# An Antibody Fv Around a Helical Tryptophan

A tryptophan sits in a helix at the middle of this site, large, flat and mostly nonpolar, and both chains of the antibody reached for it. The target is the N-terminal domain of a type I restriction-modification system subunit M from Micrococcales. Such subunits help methylate DNA. The binder is an antibody Fv, a VH paired with a VL. Every structure and binding effect described here was computed by models; none was measured in an experiment.

Target sequence: MPSKPGANFIWSIANLLRGPYKPKEYGDVVLPMTILRRLDCVLAATKDAVLSEQKRSGDRTAKDLLDVKLRKAAKYSFYNTSPYTLPSLTGDSANIKANLLSYVDGFSDNVRDVFTRFGFEEQVQRLEEANALYLVVQESHRPSPTTREHGVRGRPPGDRRY

Starting design, VH then VL: VH: QVQLVQSGAEVKKPGSSVKVSCKASGGSSSFSRNIYSWVRQAPGQGLEWMGGIFLLLDETNYAQKFQGRVTITADESTSTAYMELSSLRSEDTAVYYCARLTFSGAFDVWGQGTTVTVSS VL: DIQMTQSPSSVSTSVGDRVTITCRASQDISKMLAWYQQKPGKAPKLLIYDASNLESGVPSRFSGSGSGTDFTLTISTLQPEDFATYYCQQSRNEYLTFGGGTKVDIK

In silico complex, binder last:
Amino acid sequence: MPSKPGANFIWSIANLLRGPYKPKEYGDVVLPMTILRRLDCVLAATKDAVLSEQKRSGDRTAKDLLDVKLRKAAKYSFYNTSPYTLPSLTGDSANIKANLLSYVDGFSDNVRDVFTRFGFEEQVQRLEEANALYLVVQESHRPSPTTREHGVRGRPPGDRRY
Amino acid sequence: QVQLVQSGAEVKKPGSSVKVSCKASGGSSSFSRNIYSWVRQAPGQGLEWMGGIFLLLDETNYAQKFQGRVTITADESTSTAYMELSSLRSEDTAVYYCARLTFSGAFDVWGQGTTVTVSS
Amino acid sequence: DIQMTQSPSSVSTSVGDRVTITCRASQDISKMLAWYQQKPGKAPKLLIYDASNLESGVPSRFSGSGSGTDFTLTISTLQPEDFATYYCQQSRNEYLTFGGGTKVDIK
């Protein structure tokens, strides 16, 4: 059964980290997973348009122009060109690490920078070694968004001052 | 280290509202990455959690007792959280604290408290 | 809501004594419990998080134990600055609750 959004999601993730993580390290997982969940939710309505534009233009268009086209298709200053969504990642438990990292690689550069600054790939590896990665991704399924999620159209979630 | 500085004491009449501010300063993490909560303490009584805000997700959470009377907001540009309590009664007389909630579920930083007195 | 019951409500004790305060949750909260110290006119101060982890800067004479529903705060050798009121607090779910407090007074 999916958890309610917000504080319950955070505590659900923190509970999965008890044991393999010390409490002072919880933010290293909770923050990037929270950002990832919000990005997946915010981008959902325009994802198909972005994937169509990537298919139409991707190999034939200079990087800078393609970026402009993808932002226009997404209707945000950021996008994701991966065919994965957070829910779809749990469909292939054997390859969860590779698929999650591929999903993160599908973000525009400004969003990928956020995950690099959190050291997200290192945390994904650590979670896999602790046999917790699948459960953490499973807990990160998209909730009903808040009324303010569209107010970040000009800035990716998590890009505040970092 | 993060410091939380609250607005000054308030004297209010029953039926009115009060809005208390909590300004965060210092520390290594951005204001929006933290969870800020409000906890009150009536004279001679214990601590009572009222609710909190996680600005990164623009999400608020309220104790059931205060649902409908409390509004918690925040302004990232000023690093300030706010708590507004409406329809005040004499039993709302208390010290109101803001506090930072860690992901382990503990309040590791507290404001100095704001005394709100509700009297006719 | 998860009810937190502290006992005793107060204790009279002397410097050097061992003090034990208990906290009981109305349902299983795993180790999702914190302990606070509060002196009159001051904000609470975090002592223990996640049931047994000492907050930075808190003296080692403070310790916490327990899991599930029963938790204990212990002050091994009470010092003059430890006379205060102590609170437990649970975070098992999104609705945080505090115990009623335990006042530790000089005998």
């Amino acid at each position: 059964m999916p958890s309610k959004p917000g504080a319950n999601f955070i505590w659900s993730i923190a509970n999965l980290l008890r044991g393999p993580y010390k409490p002072k390290e919880y933010g290293d997982v909770v923050l990037p997973m929270t950002i990832l969940r919000r990005l997946d939710c915010v981008l959902a309505a325009t994802k198909d348009a972005v994937l169509s534009e990537q298919k139409r233009s991707g190999d034939r268009t200079a990087k800078d122009l393609l970026d402009v086209k993808l932002r226009k298709a997404a209707k945000y200053s950021f996008y994701n060109t991966s065919p994965y969504t957070l829910p779809s990642l749990t469909g292939d438990s054997a390859n969860i690490k590779a698929n999650l990292l591929s999903y993160v690689d599908g973000f525009s550069d400004n969003v990928r920078d956020v995950f690099t600054r959190f050291g997200f790939e290192e945390q994904v590896q650590r979670l896999e070694e602790a046999n917790a990665l699948y459960l953490v991704v499973q807990e990160s399924h998209r909730p009903s968004p808040t009324t303010r999620e569209h107010g970040v159209r000009g800035r990716p979630p998590g890009d505040r001052r970092y | 280290q993060v410091q939380l500085v609250q607005s000054g004491a308030e004297v209010k009449k029953p039926g009115s509202s009060v809005k208390v501010s909590c300004k965060a300063s210092g520390g290594s993490s951005s204001f929006s990455r933290n969870i800020y909560s409000w906890v009150r303490q009536a004279p001679g009584q214990g601590l009572e959690w009222m609710g909190g805000i996680f600005l990164l997700l623009d999400e608020t959470n309220y104790a059931q007792k205060f649902q409908g009377r409390v509004t918690i907001t925040a302004d990232e540009s000023t690093s300030t959280a706010y708590m507004e309590l409406s329809s005040l009664r004499s039993e709302d007389t208390a010290v109101y604290y803001c506090a930072r909630l860690t992901f382990s579920g503990a309040f590791d930083v507290w404001g100095q408290g704001t005394t709100v007195t509700v009297s006719s | 809501d998860i009810q937190m019951t502290q006992s005793p409500s107060s204790v009279s004790t002397s410097v050097g004594d061992r003090v034990t305060i208990t906290c009981r949750a109305s349902q299983d909260i795993s180790k999702m419990l914190a302990w606070y110290q509060q002196k009159p006119g001051k904000a609470p101060k975090l002592l223990i998080y996640d049931a047994s982890n000492l907050e930075s800067g808190v003296p080692s004479r403070f310790s916490g134990s327990g899991s599930g529903t029963d938790f204990t705060l212990t002050i091994s050798t009470l010092q003059p600055e430890d006379f205060a009121t102590y609170y437990c607090q649970q975070s098992r779910n999104e609705y945080l609750t505090f115990g009623g407090g335990t006042k530790v007074d000089i005998k």

Numbering runs sequentially along each chain. The tryptophan is target W11. Its helix also offers A7, I10 and A14, while a neighboring helix offers Y26, G27, V30, L31, T34 and R38. Basic residues, including R18, K24 and R160, lie around this greasy center. In the starting design, VH I35 and L101 and VL S91 touched W11, and VH F103 sat among I10, Y26, G27, V30 and L31.

## The basic rim and the CDR-H3 center

The first step joined two swaps, VH S30Q in CDR-H1 and VL M32D in CDR-L1. Predicted affinity was lower, so the parent sequence stayed as it was. S30 had only grazed target R160 and R161, and Q30 found no steady partner. M32 had rested on R18; D32 formed a salt bridge with it. Yet the pose shifted, and VH E76 lost its salt bridge with R160 while VL S91 lost its backbone hydrogen bond to W11. Those losses may have outweighed the new charge pair.

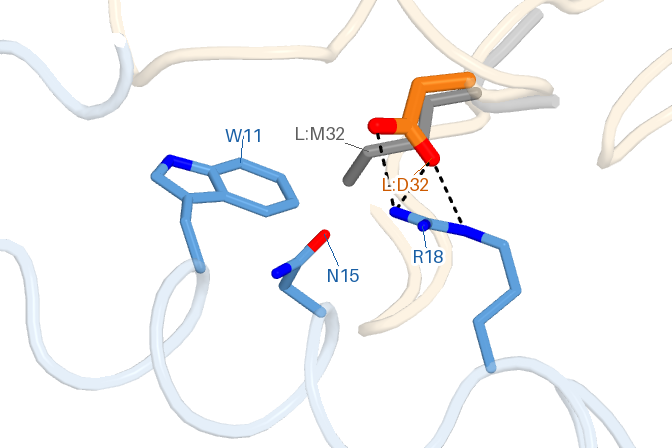
Close-up of VL M32D with target W11, N15 and R18; the old side chain is gray, the new one orange and the target's residues blue. Only one of the repeated predictions is pictured each time, with dashes for its possible hydrogen bonds; the discussion ignores those that don't recur across predictions.

The next step paired VH D58W in CDR-H2 with VH F103T in CDR-H3. It scored far below the parent sequence on predicted affinity and was dropped. D58 had made a salt bridge with target R148, and F103 had filled the space among I10, Y26, G27, V30 and L31. The model gave no trustworthy placement for either new side chain, so there are no new contacts to interpret. Threonine's smaller, more polar side chain is a plausible part of the problem, but the pair cannot be separated.

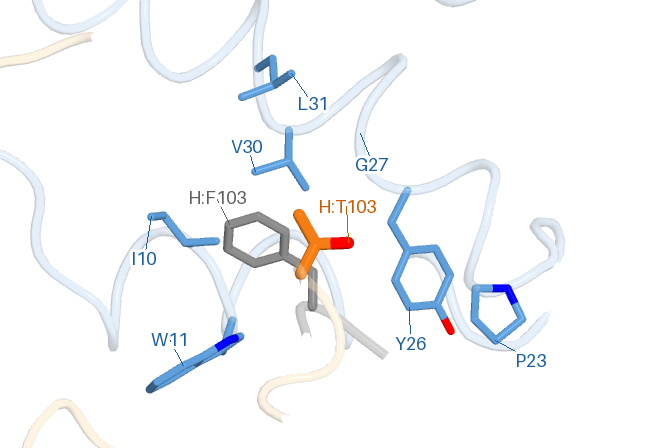
Close-up of VH F103T with target I10, W11, P23, Y26, G27, V30 and L31.

## CDR-H2 across the two helices

VH L56F, in CDR-H2, was tried alone. Predicted affinity increased, and F56 entered the parent sequence. L56 had rested on target I35; F56 reached I10, L31 and T34. The pose also moved: VH F54 gained contact with A7, and the backbone of VH L55 gained a hydrogen bond to R160, while VL S91 let go of W11. The likeliest reason for the gain is that the larger aromatic ring covered more nonpolar surface.

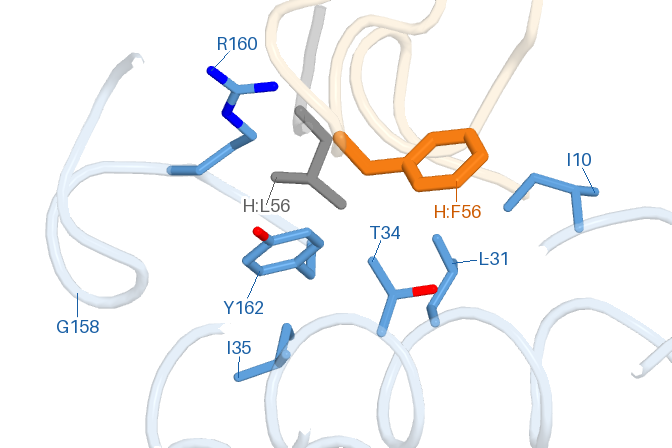
Close-up of VH L56F with target I10, L31, T34, I35, G158, R160 and Y162.

Three VH swaps came next: L57V and T60A in CDR-H2, and T102L in CDR-H3. Together they ranked better in predicted affinity, and all three were carried forward. L57 had touched I10 and T34, with a backbone hydrogen bond to R38; V57 gave up that bond and settled against G6 and I10. Residue 60 had no steady contact before or after. T102 had only brushed W11, whereas L102 lay along K24, and VL S91 regained its backbone hydrogen bond to W11. The added nonpolar contact from L102 may have helped, though the gain belongs to the set.

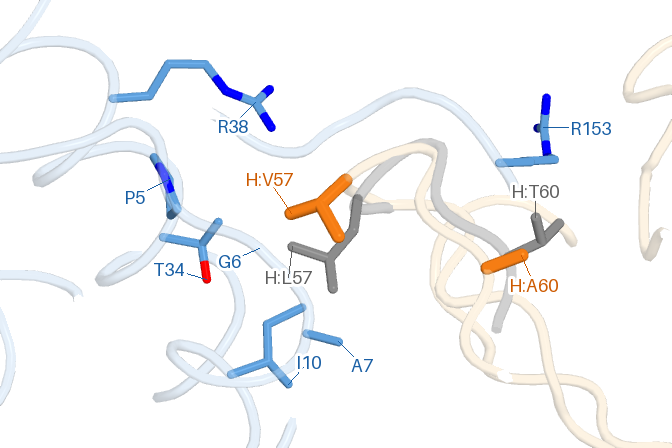
Close-up of VH L57V and T60A with target P5, G6, A7, I10, T34, R38 and R153.

The following step combined VH F54A and D58G in CDR-H2 with S104T in CDR-H3. Predicted affinity decreased, and the parent sequence was kept. F54 had spanned A7, I10 and W11; A54 retained only a slight touch on I10. Residue 58 had no steady contact in either version, and T104 kept its predecessor's contacts with P23 and Y26 and its backbone hydrogen bond to R18. Losing the phenylalanine's bulk is therefore the most natural explanation, though not an isolated one.

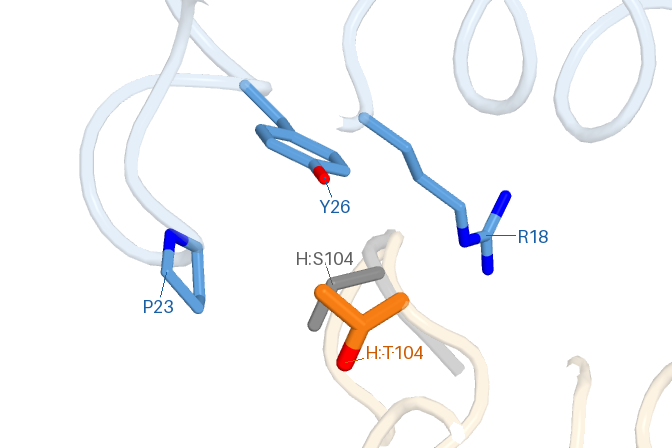
Close-up of VH S104T with target R18, P23 and Y26.

## CDR-H1 beside F118, and the edge at P23

VH R33Y in CDR-H1 was joined by VH A106I in CDR-H3. This pair was computed to be strongly favorable, and both swaps entered the parent sequence. R33 and Y33 touched the same two target residues, L31 and F118. A106 had no steady contact, while I106 rested on P23. The side chain of VH S104 also gained a hydrogen bond to the backbone of P23. An uncharged aromatic ring probably suits L31 and F118 better than arginine does, and I106 adds nonpolar contact, but their shares are unknown.

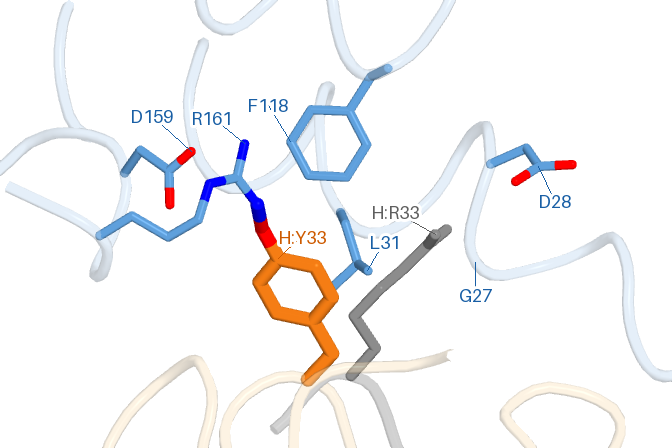
Close-up of VH R33Y with target G27, D28, L31, F118, D159 and R161.

## The CDR-H3 pocket and its neighbors

VH V57W and F103I were then tried together. The pair ranked far worse in predicted affinity, so neither was kept. V57 had nestled against P5, G6 and I10; W57 turned up against T34 and R38 instead. I103 held on to I10, Y26, V30 and L31 but lost G27. The pose shifted, and VH F54 lost A7 and W11. A bulky tryptophan in place of a small valine may have forced that rearrangement, although the loss of the F103 ring could also have contributed.

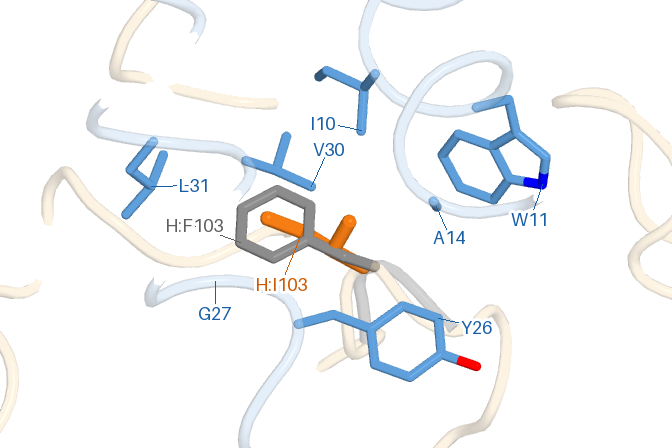
Close-up of VH F103I with target I10, W11, A14, Y26, G27, V30 and L31.

VL Y49V, a framework swap, was tested by itself. Predicted affinity was essentially unchanged, and the parent sequence kept Y49. The tyrosine had rested on target P23, which V49 only grazed. VH L102 also lost P23, while VH F56 picked up R161. The contact between Y49 and P23 therefore seems to contribute little.

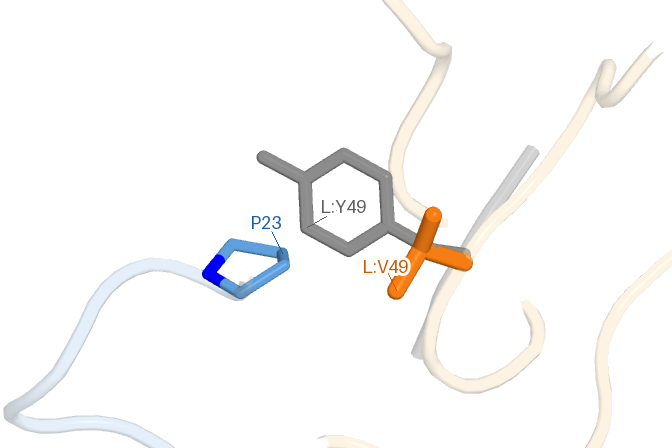
Close-up of VL Y49V with target P23.

Three VH swaps followed: E59L in CDR-H2, with F103Y and D108N in CDR-H3. Predicted affinity was lower, and none was retained. E59 had touched G6 and A7, and its side chain had hydrogen-bonded to the backbone of A7; L59 kept the touch but not the bond. Y103 preserved every listed contact of F103, and residue 108 only skimmed K24 in both versions. The lost hydrogen bond is one possible cause, as is a polar hydroxyl added to a largely nonpolar pocket.

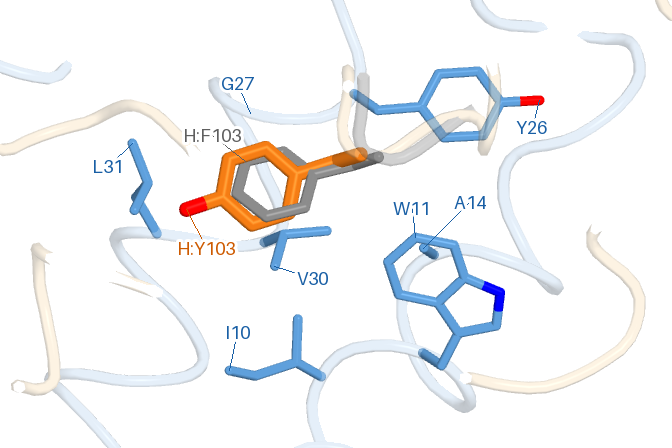
Close-up of VH F103Y with target I10, W11, A14, Y26, G27, V30 and L31.

VH G105E in CDR-H3 was combined with VL Y95F in CDR-L3. The result scored far below the parent sequence on predicted affinity and was set aside. G105 had only grazed W11. E105 gained a salt bridge with R18, contacts with P23 and Y26, and a hydrogen bond to Y26, which looks attractive on paper. VL residue 95 had no steady contact either way. However, the pose shifted, costing VH S104 its backbone hydrogen bond to R18 and VL R92 its backbone hydrogen bond to N15. Replacing glycine with a much larger side chain may have disturbed the fit.

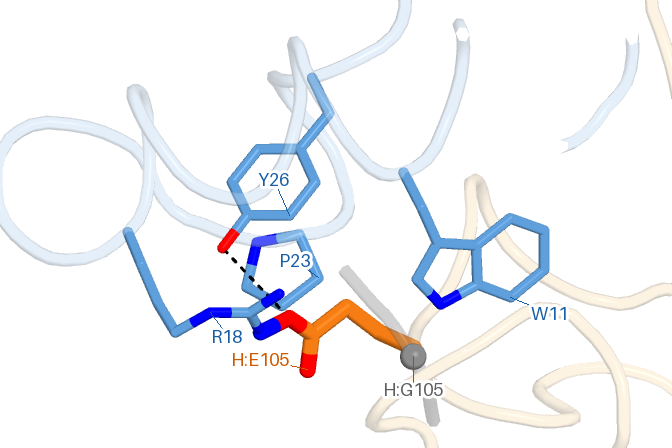
Close-up of VH G105E with target W11, R18, P23 and Y26.

VH I35W in CDR-H1 and F103D in CDR-H3 made up the next step. Predicted affinity fell by a large margin, and the parent sequence remained. I35 had made slight contact with W11; W35 lay against A7, and VH F54 lost both A7 and W11. D103 kept only V30 of the five residues F103 had touched. A charged, smaller side chain is poorly matched to that nonpolar pocket, though W35 may share the blame.

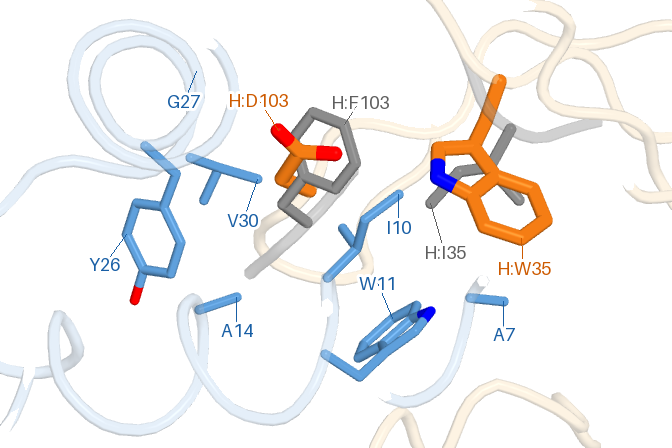
Close-up of VH F103D and I35W with target A7, I10, W11, A14, Y26, G27 and V30.

## Aromatic CDR-H2 and the VL loops

VH F56Y was grouped with VL Y49N and VL L96F, the last in CDR-L3. The group was computed to be unfavorable, and the parent sequence was unchanged. F56 had touched L31, T34, I35 and R160, with backbone hydrogen bonds to R38 and R160. Y56 kept the first three contacts and gained a side-chain hydrogen bond to the backbone of L31, but lost R160 and both backbone bonds. N49 still touched P23, and F96 rested on W11, which L96 had merely grazed. The lost bonds around residue 56 offer a tentative explanation.

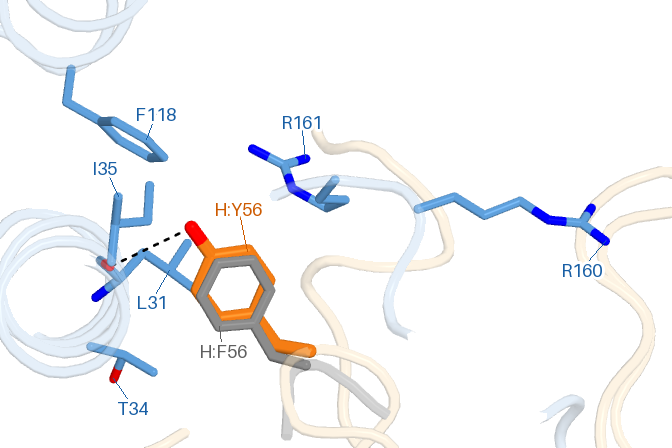
Close-up of VH F56Y with target L31, T34, I35, F118, R160 and R161.

Three VL swaps came as a set: D50G in CDR-L2, with R92H and N93T in CDR-L3. Predicted affinity held about level, and the parent sequence was not altered. D50 had formed a salt bridge with R18, and G50 touched nothing steadily. H92 and T93 kept the backbone hydrogen bonds to N15 and W11. Because those bonds come from the backbone, these side-chain changes could plausibly leave them intact.

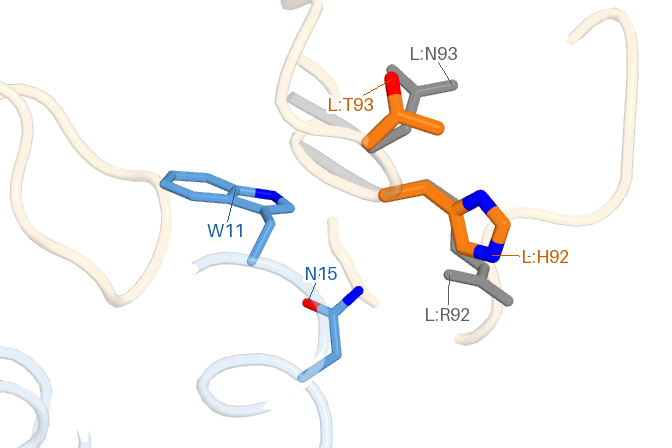
Close-up of VL R92H and N93T with target W11 and N15.

The same two CDR-L3 positions changed again, as VL R92N and N93V, alongside VH F103R. This combination ranked far worse in predicted affinity and was discarded. R103 kept I10, V30 and L31 but lost Y26 and G27. N92 and V93 only brushed W11, and both backbone hydrogen bonds disappeared. A positive charge in the nonpolar pocket is a likely liability, but the lost VL bonds may matter too.

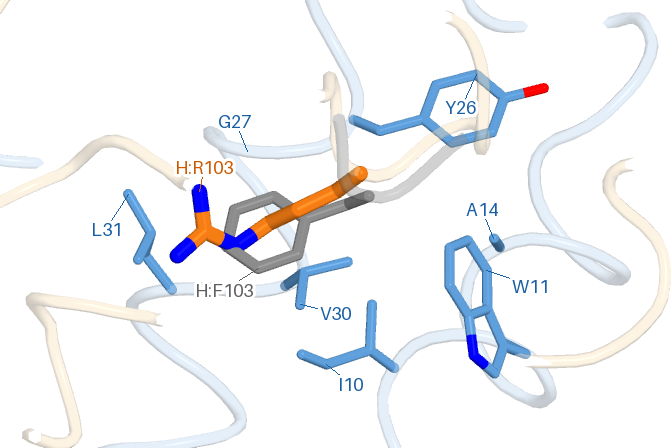
Close-up of VH F103R with target I10, W11, A14, Y26, G27, V30 and L31.

VH F56L and E59D in CDR-H2 were then joined by D108W in CDR-H3. Predicted affinity was lower, so the parent sequence stood. L56 kept L31, T34 and the backbone bond to R38, but lost I35 and R160. D59 kept its side-chain bond to the backbone of A7 but no longer touched A7 otherwise. W108 rested on K24, while VH L101 lost W11 and F103 lost Y26. The smaller, nonaromatic L56 fits the decline, without proving its cause.

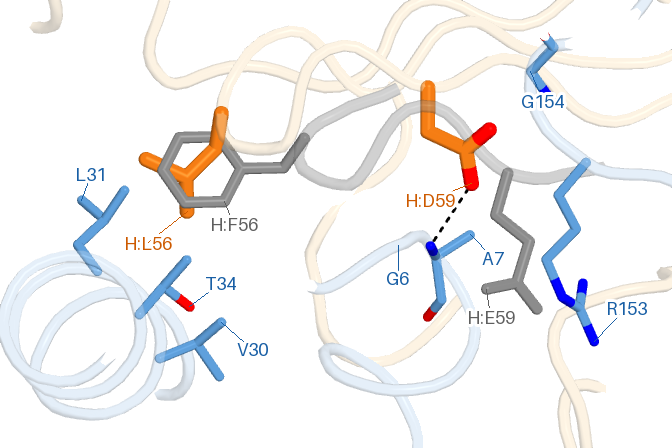
Close-up of VH F56L and E59D with target G6, A7, V30, L31, T34, R153 and G154.

VH F56M and I106S were tried with VL Y95R. This step also scored below the parent sequence on predicted affinity and was not adopted. M56 kept L31 and I35 but lost T34, R160 and the backbone bonds. S106 lost I106's contact with P23, and residue 95 again had no steady contact. Reduced nonpolar contact at 56 and 106 is a reasonable inference, with the two effects inseparable.

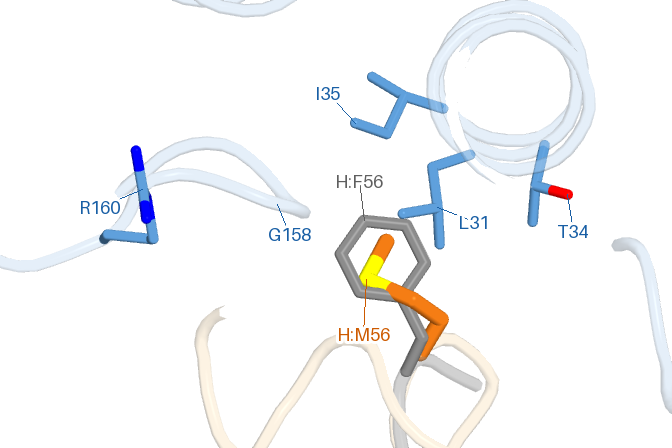
Close-up of VH F56M with target L31, T34, I35, G158 and R160.

## The assembled interface

The best design overall was the parent sequence carrying VH R33Y, L56F, L57V, T60A, T102L and A106I, with VL unchanged. Its predicted affinity was far higher than that of the starting design.

Best design, VH then VL: VH: QVQLVQSGAEVKKPGSSVKVSCKASGGSSSFSYNIYSWVRQAPGQGLEWMGGIFLFVDEANYAQKFQGRVTITADESTSTAYMELSSLRSEDTAVYYCARLLFSGIFDVWGQGTTVTVSS VL: DIQMTQSPSSVSTSVGDRVTITCRASQDISKMLAWYQQKPGKAPKLLIYDASNLESGVPSRFSGSGSGTDFTLTISTLQPEDFATYYCQQSRNEYLTFGGGTKVDIK

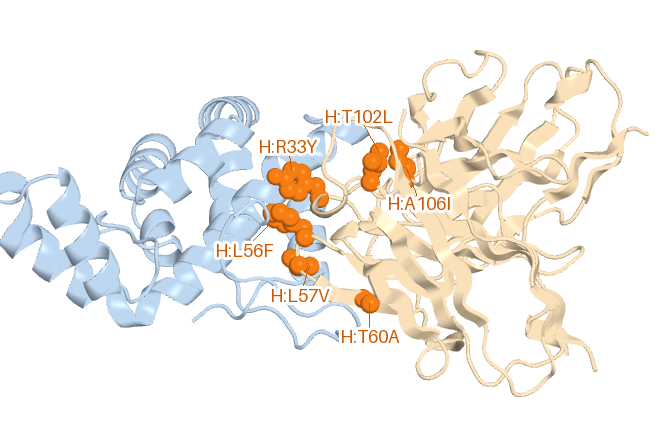
The whole complex, with the target pale blue, the binder pale orange and the side chains that differ from the starting design shown as orange spheres.

## What this target wants from a binder

The predictions favor a nonpolar, aromatic VH center with well-placed hydrogen bonds around it. At VH 103, phenylalanine suits the pocket formed by I10, Y26, G27, V30 and L31. Threonine, isoleucine, tyrosine, aspartate and arginine all appeared in lower-ranking combinations, with tyrosine's the least damaging, though none was tested alone. At VH 56, phenylalanine has the clearest support: it beat leucine in a single swap, and combinations bringing in tyrosine, leucine or methionine fell behind.

Around that center, the predictions favor a large aromatic at VH 54 against A7, I10 and W11, tyrosine at VH 33 beside L31 and F118, a small nonpolar residue at VH 57, and nonpolar side chains at VH 102 and 106 near P23 and K24. Glutamate at VH 59 is worth keeping for its bond to the backbone of A7. These preferences rest on combined swaps and are less certain.

On the VL side, backbone hydrogen bonds to W11 and N15 appear worth preserving, while the side chains at 49 and 50 look more tolerant. Be wary of adding charge just to meet R18: two combinations that gained such a salt bridge ranked worse, and one that lost it held level. Avoid polar or charged groups in the VH 103 pocket, and avoid bulky replacements that may shift the whole pose.